Student: The target is a nucleotidyltransferase domain-containing protein from Bacillota.

Target sequence: MSKEVVQVRILELNHILEELRSALCHIFGNKLNHIWLYGSYARGDNDEESDLDILALVDLSKNELAAYRREVSDLSSELDLQYGVLLSIKLQDTETFHRYSDSLPFFQNVIKEGISIV

Starting minibinder: MSFEVEILVPGNEDVKDLDPEIVKAAVDLSVRFVENNLDKLKANPKKGYVAESDLVKVTVKKLKDDNEYVATATPKDDPDEQFAVIIREQ

Co-folded model of the target and the binder:
């Protein structure tokens, strides 16, 4: 891959992440606690088939979050089509994340390897 | 003694997307381990103990400040599909 093409892909990724941040802020408002990029994109070992892994922490109960799954899934599909990515957005209630962040390897790995977008 | 059991999937994803045979194996293995090792788990909070079956490996630990035990389940045929069995004393 040429140097010019690699630079375009880096700029496109940052643009995708900013558009995602703005959309999630619109959906959740002041309830949006944090957004983590994790997985291969955060480590820098992603390829063309890698998921773009996002964990959104939201100050809502897990039952309240369930009502947002379709809207977030629609957002993910729209961005996938527009940018040719495999966006994977997990919605996590903040209370559960903090309660088990010292216990569950998934949450520990997000904290250890993740990159904060918000 | 009785326990309340909850399945925790990261990102609050639907338990129905998990293989029910794997979930049952993880729950059975985790609850049995807690029942048989209560004193050890309570004496050593946050220390992980491994139990295995043909279908799943669980790592069980007691949370320090609660009457809760957390078992991280790793399916043997799909190790990336981890989930947790939360066990609470009633």
């Amino acid at each position: 891959m040429s140097k010019e093409v690699v630079q375009v892909r880096i700029l496109e990724l940052n643009h995708i992440l900013e558009e995602l941040r703005s959309a999630l802020c619109h959906i959740f408002g002041n309830k949006l606690n944090h957004i983590w990029l994790y997985g291969s994109y955060a480590r820098g070992d992603n390829d063309e088939e890698s998921d773009l892994d996002i964990l959104a922490l939201v100050d809502l109960s897990k039952n309240e979050l369930a009502a947002y799954r379709r809207e977030v899934s629609d957002l993910s599909s729209e961005l996938d089509l527009q940018y040719g990515v495999l966006l994977s957005i997990k919605l996590q209630d903040t209370e559960t994340f903090h309660r088990y962040s010292d216990s569950l390897p998934f949450f520990q790995n997000v904290i250890k390897e993740g990159i904060s977008i918000v | 003694m009785s326990f309340e059991v909850e399945i925790l999937v990261p990102g609050n994803e639907d338990v129905k997307d998990l293989d029910p045979e794997i979930v049952k194996a993880a729950v059975d293995l985790s609850v049995r381990f807690v029942e048989n090792n209560l004193d050890k788990l309570k004496a050593n909070p946050k220390k992980g103990y491994v139990a295995e079956s043909d279908l799943v490996k669980v790592t069980v630990k007691k949370l320090k400040d609660d009457n809760e035990y957390v078992a991280t389940a790793t399916p043997k045929d799909d190790p990336d599909e981890q989930f947790a069995v939360i066990i609470r004393e009633q």

Tutor: All structures and binding effects here are predicted, not measured.

Student: What happens with I7V and N12G?

Tutor: The modelled interface holds steady, and the starting design remains the baseline. Binder position 7 makes no lasting target contact either way. In the following loop, Gly12 gives up Asn12's hydrogen bonds to target Leu91 and Asp93 but keeps the backbone bond to Arg69, so the asparagine side chain seems dispensable.

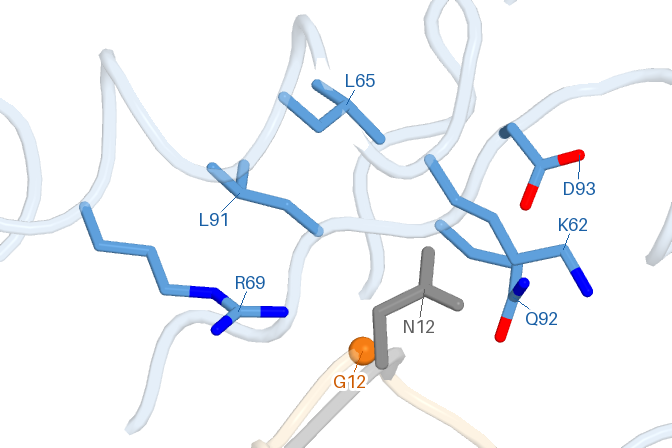
N12G near target Arg69, Leu91 and Asp93, with the old side chain gray, the new orange and target residues blue. These views use one predicted model apiece and draw its polar contacts as dashes; the text counts only contacts that most of the models share.

Student: And E6K with N12F?

Tutor: The modelled interface deteriorates. On the binder's first strand, Glu6 forms a salt bridge with target Lys62, which the like-charged Lys6 cannot keep. Binder Phe12 rests against target Ala66 and Arg69 but loses the hydrogen bonds to Arg69 and Asp93. Either swap could contribute.

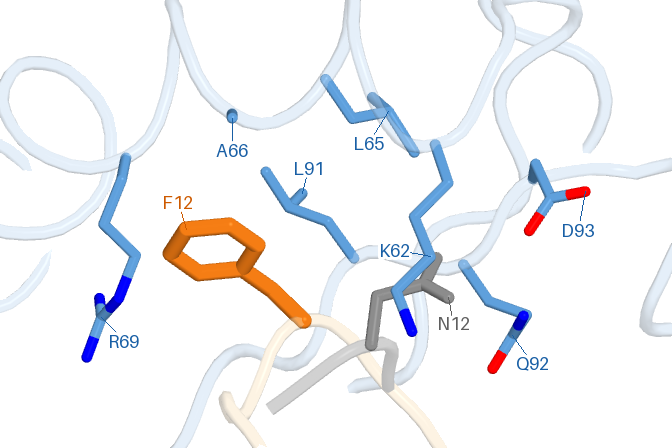
N12F near target Ala66, Arg69, Leu91 and Asp93.

Student: What about K61R and I86V?

Tutor: Little changes in the modelled interface, so neither is kept. On the binder's third strand, Arg61 hydrogen-bonds to the backbone of target Ser103, which lysine only grazes. On the fifth, the shorter Val86 loses most of its contact with target Tyr100. Gain and loss may cancel.

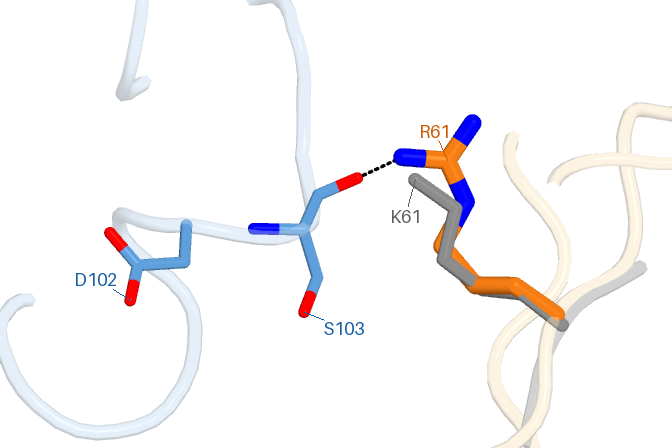
K61R beside target Asp102 and Ser103.

Student: How do L8F, I22V, L38I and Q82E fare?

Tutor: Together they make the modelled interface deteriorate. On the binder's first strand, Phe8 reaches target Gln92 and Phe107 but leaves Tyr100. Binder loop residue Glu82 gains contacts with target Pro105 and Phe106, while binder Asn12 loses its bond to target Leu91. Neither helix swap touches the target steadily, and no single cause stands out.

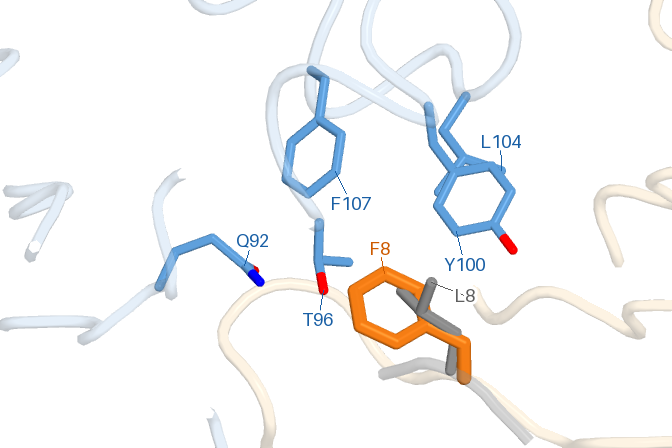
L8F among target Gln92, Thr96, Tyr100, Leu104 and Phe107.

Student: What comes of P10H, G11Q, E68Y and T72A?

Tutor: The modelled interface deteriorates sharply, and the binder has no reliable placement. In the baseline, binder Pro10 and Thr72 lie against target Phe106 and Pro105, Gly11 makes backbone hydrogen bonds to target Arg69 and Gln92, and Glu68 pairs with target Arg99. With all four changed, their effects cannot be separated.

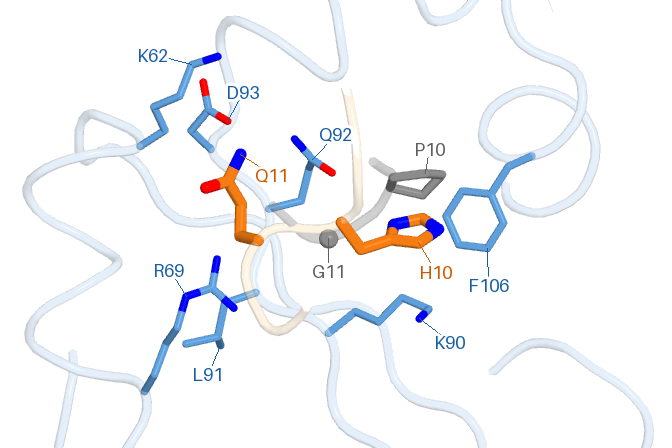
G11Q and P10H, laid onto the baseline's pose, near target Arg69, Gln92 and Phe106.

Student: And P10I, G11S, K46I and I86T?

Tutor: Again the modelled interface deteriorates greatly, leaving no trustworthy pose. Proline restricts the backbone and glycine permits unusual turns, so the binder's Pro10 and Gly11 may shape their loop. Threonine also puts a polar group where binder Ile86 meets target Tyr100.

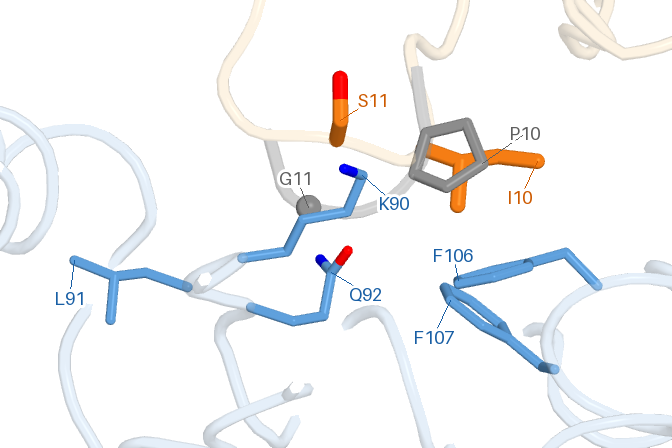
P10I and G11S near target Lys90, Gln92 and Phe106.

Student: What does pairing E6D with L8F do?

Tutor: The modelled interface deteriorates severely. Binder Asp6 keeps the negative charge but loses the salt bridge to target Lys62, plausibly because it is one carbon shorter. Binder Phe8 again trades target Tyr100 for Gln92 and Phe107, which may share the blame.

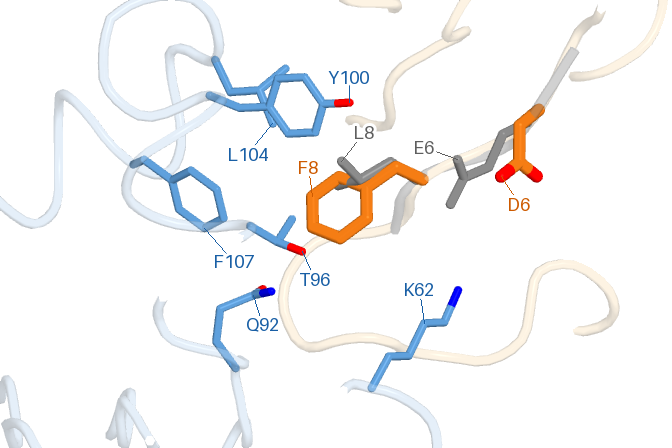
L8F and E6D with target Lys62, Tyr100 and Phe107.

Student: And L8F with P10H?

Tutor: This variant's modelled interface deteriorates badly, with a pose too uncertain for reading contacts. Both earlier Phe8 variants keep a defined pose, which casts suspicion on replacing the binder's Pro10.

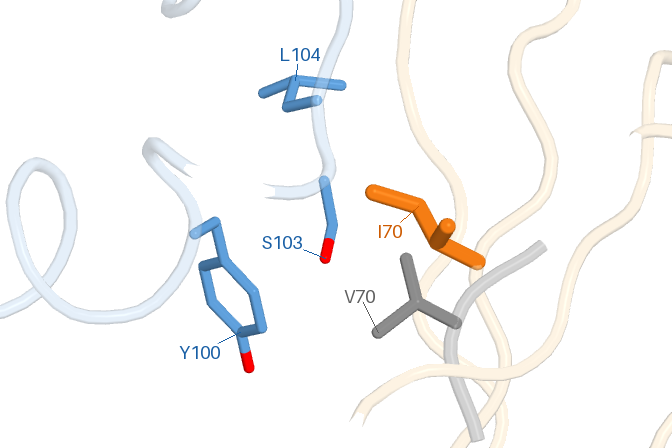
L8F and P10H near target Tyr100, Phe106 and Phe107.

Student: How about P10N and S30A?

Tutor: The modelled interface deteriorates steeply. Binder Asn10 still touches target Phe106 and adds Lys90, but binder Leu8 slips off target Leu104. Position 30, in a binder helix, has no lasting target contact. Losing proline's rigid, nonpolar ring seems the likelier cause, though an effect on the helix is possible.

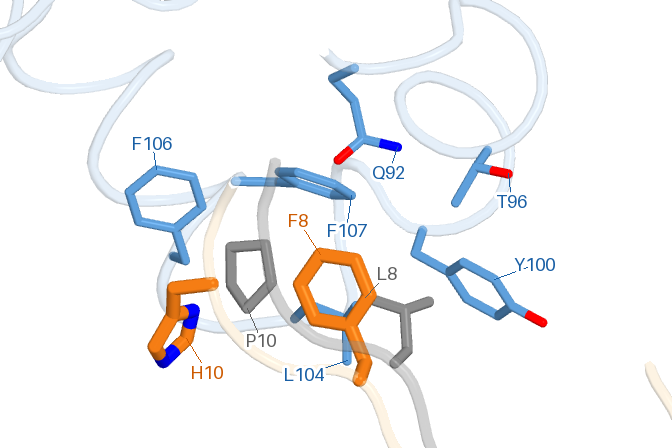
P10N beside target Lys90, Gln92 and Phe106.

Student: What happens with V5I, L8F, V9I and Q82E?

Tutor: The modelled interface improves, and this variant becomes the baseline. Binder Phe8 now reaches target Phe107 while keeping Thr96, Tyr100 and Leu104, a largely hydrophobic patch suited to an aromatic ring. Binder Glu82 adds contact with target Pro105 and a hydrogen bond to the Phe106 backbone.

L8F and Q82E also appear together in an earlier, poorer variant, so context matters. Binder Ile5 and Ile9 make no steady target contact, but might help position the strand.

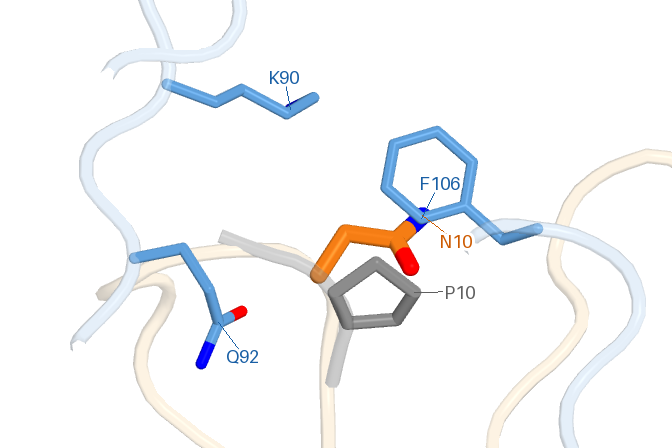
Hold



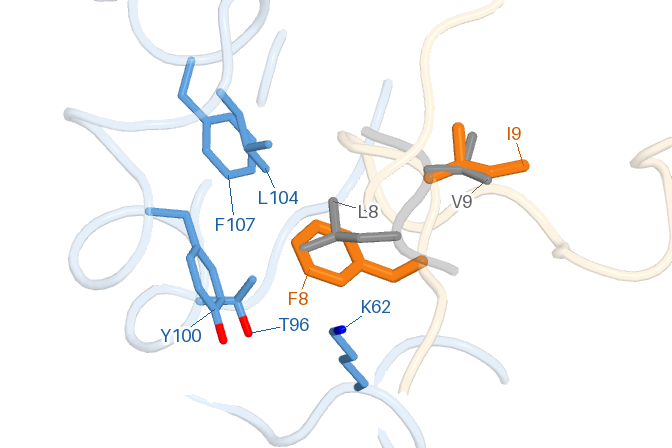
L8F and V9I near target Thr96, Tyr100, Leu104 and Phe107.

Student: What about P10Q, E68I, E82K and A84S?

Tutor: The modelled interface deteriorates drastically, and no dependable pose emerges. Besides losing Pro10, the binder loses the acids that bond to target Arg99 and Phe106, and gains a polar serine where Ala84 meets target Leu104. Any of these could matter.

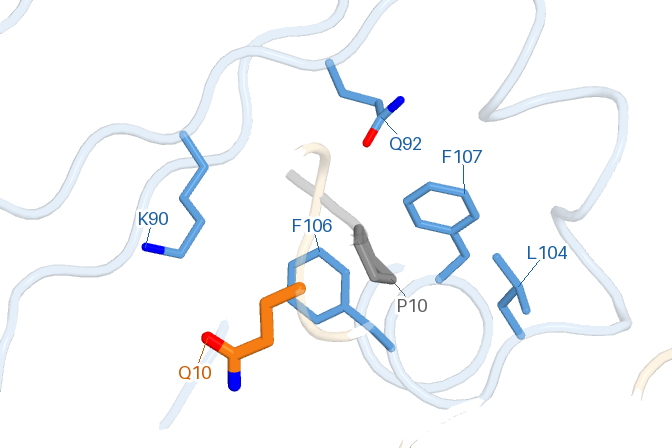
P10Q near target Lys90, Phe106 and Phe107.

Student: And F8K, E13D, D66L and V70A?

Tutor: With these, the modelled interface deteriorates. Binder Lys8 loses target Leu104 and Phe107, and the small Ala70 only skims Leu104, leaving the hydrophobic patch less covered. Binder Leu66 cannot keep aspartate's salt bridge to target Arg99, although Asp13 preserves the one to target Lys90.

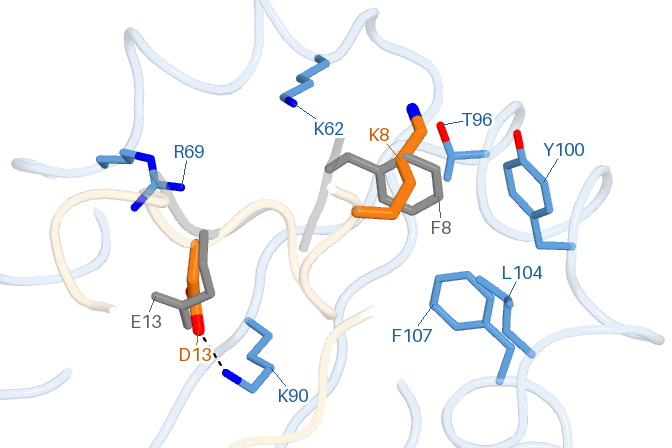
F8K and E13D with target Lys90, Tyr100, Leu104 and Phe107.

Student: What do N12G and E13G do?

Tutor: The modelled interface improves, and both glycines join the baseline. Binder Gly12 only brushes target Leu91 and Gln92. Binder Gly13 gives up the salt bridge to target Lys90 and takes over the backbone bond to Arg69. These contacts alone don't explain the gain; perhaps glycine lets the loop settle with less strain.

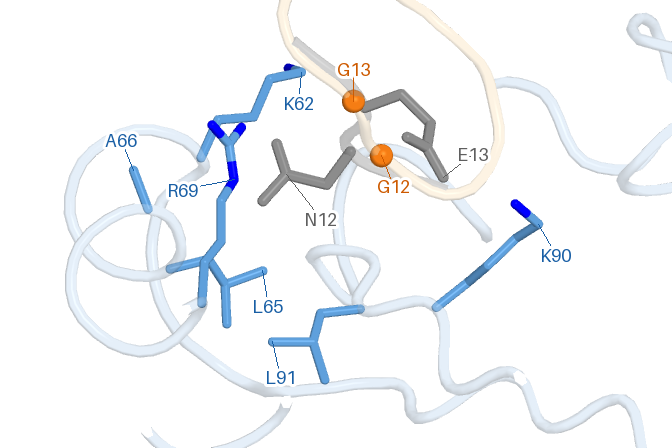
N12G and E13G near target Arg69, Lys90 and Leu91.

Student: How do E82R and I86V turn out?

Tutor: The modelled interface deteriorates sharply. Binder Arg82 loses the hydrogen bond to the backbone of target Phe106, and bonds to target Arg99, Asp102 and Ser103 vanish elsewhere. Binder Val86 still touches target Tyr100 and is tolerated in an earlier variant, so the charge reversal is the stronger suspect.

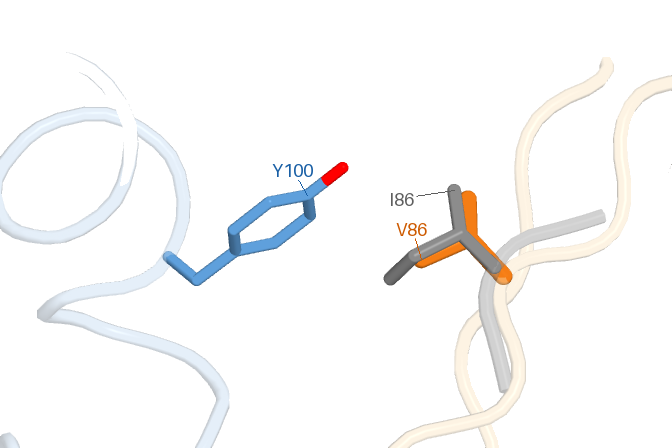
I86V beside target Tyr100.

Student: And F8E, G12F, K61R and E82R?

Tutor: Here the modelled interface deteriorates greatly, and the binder's position is unresolved. A charge replaces binder Phe8 at the hydrophobic patch, a bulky ring enters the glycine loop, and Glu82 is again reversed in charge. Each is a plausible cost, but none is isolated.

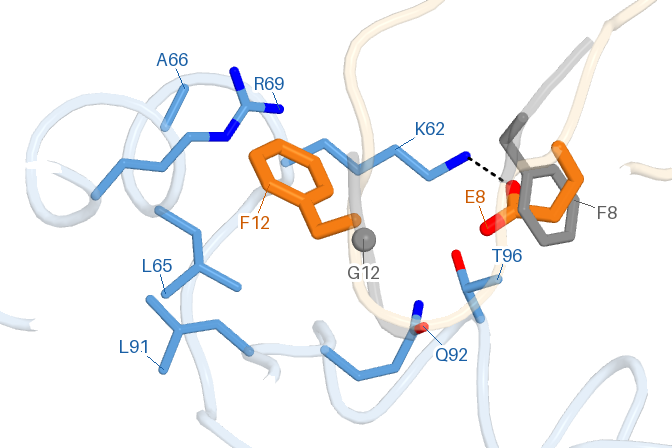
F8E and G12F near target Lys62, Arg69, Leu91 and Thr96.

Student: What about K61L and E81Q?

Tutor: The modelled interface is about as good as before, and the baseline stays. Binder Leu61 leans on target Ser103 instead of hydrogen-bonding to its backbone, suggesting that bond is optional. Binder position 81 has no stable target contact with either residue.

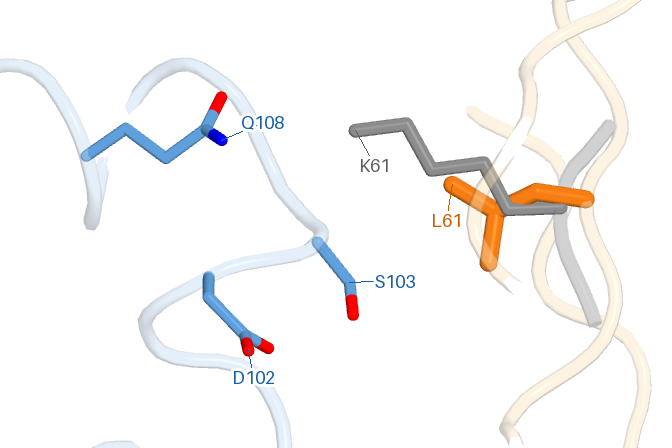
K61L near target Asp102, Ser103 and Gln108.

Student: And E68W with T72Y?

Tutor: The modelled interface deteriorates. On the binder's fourth strand, Trp68 touches target Arg99 but loses glutamate's salt bridge to it and hydrogen bond to Tyr100. Binder Tyr72 keeps target Pro105 and adds Leu104, and binder Asp65 replaces Asp66 as a partner for Arg99. The added bulk apparently fails to repay the lost polar contacts.

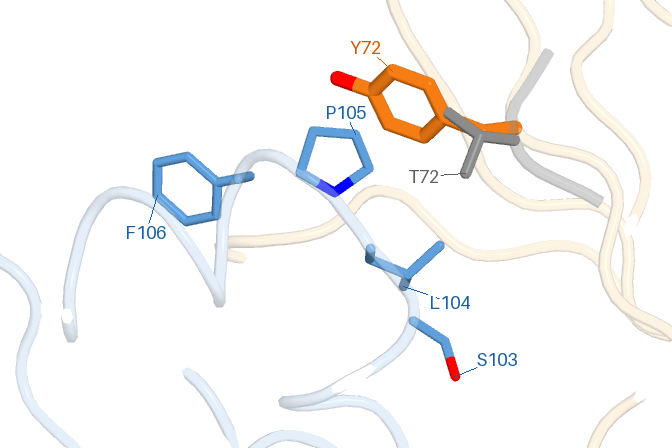
T72Y beside target Leu104, Pro105 and Phe106.

Student: Which design is best overall?

Tutor: The one carrying V5I, L8F, V9I, N12G, E13G and Q82E. Its modelled interface improves greatly on the start and is predicted with confidence.

Final sequence: MSFEIEIFIPGGGDVKDLDPEIVKAAVDLSVRFVENNLDKLKANPKKGYVAESDLVKVTVKKLKDDNEYVATATPKDDPDEEFAVIIREQ

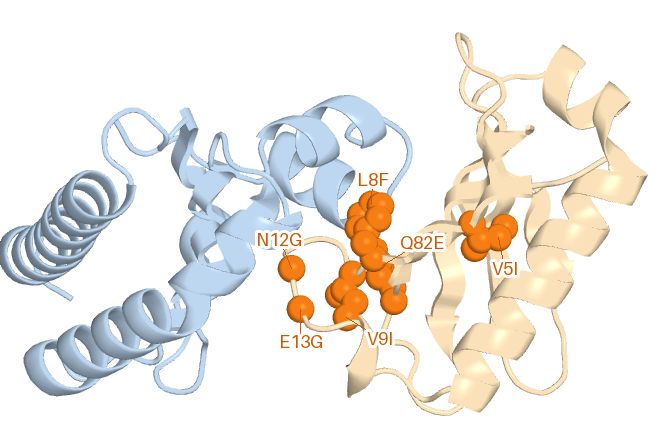
The final complex, with the target pale blue, the binder pale orange and side chains that differ from the start as orange spheres.

Student: So what does this target want from a binder?

Tutor: The predictions favor nonpolar cover for target Tyr100, Leu104, Phe106 and Phe107. The binder supplies it through Phe8, Pro10, Leu63, Val70, Ala84 and Ile86, with Phe8 favored in the company of Ile5 and Ile9, where it keeps contact with target Tyr100.

Around that patch they favor acids: binder Glu6 for target Lys62, binder Asp66 and Glu68 for target Arg99, and binder Glu82 for the backbone of target Phe106. The binder loop does best with Pro10 followed by three glycines, using its backbone to meet target Arg69 and Gln92, while binder position 61 is tolerant.

They disfavor replacing the binder's Pro10, shortening Glu6, removing or reversing those acidic charges, and putting a charge at position 8. Because every variant combines swaps, these single-position preferences remain inferences.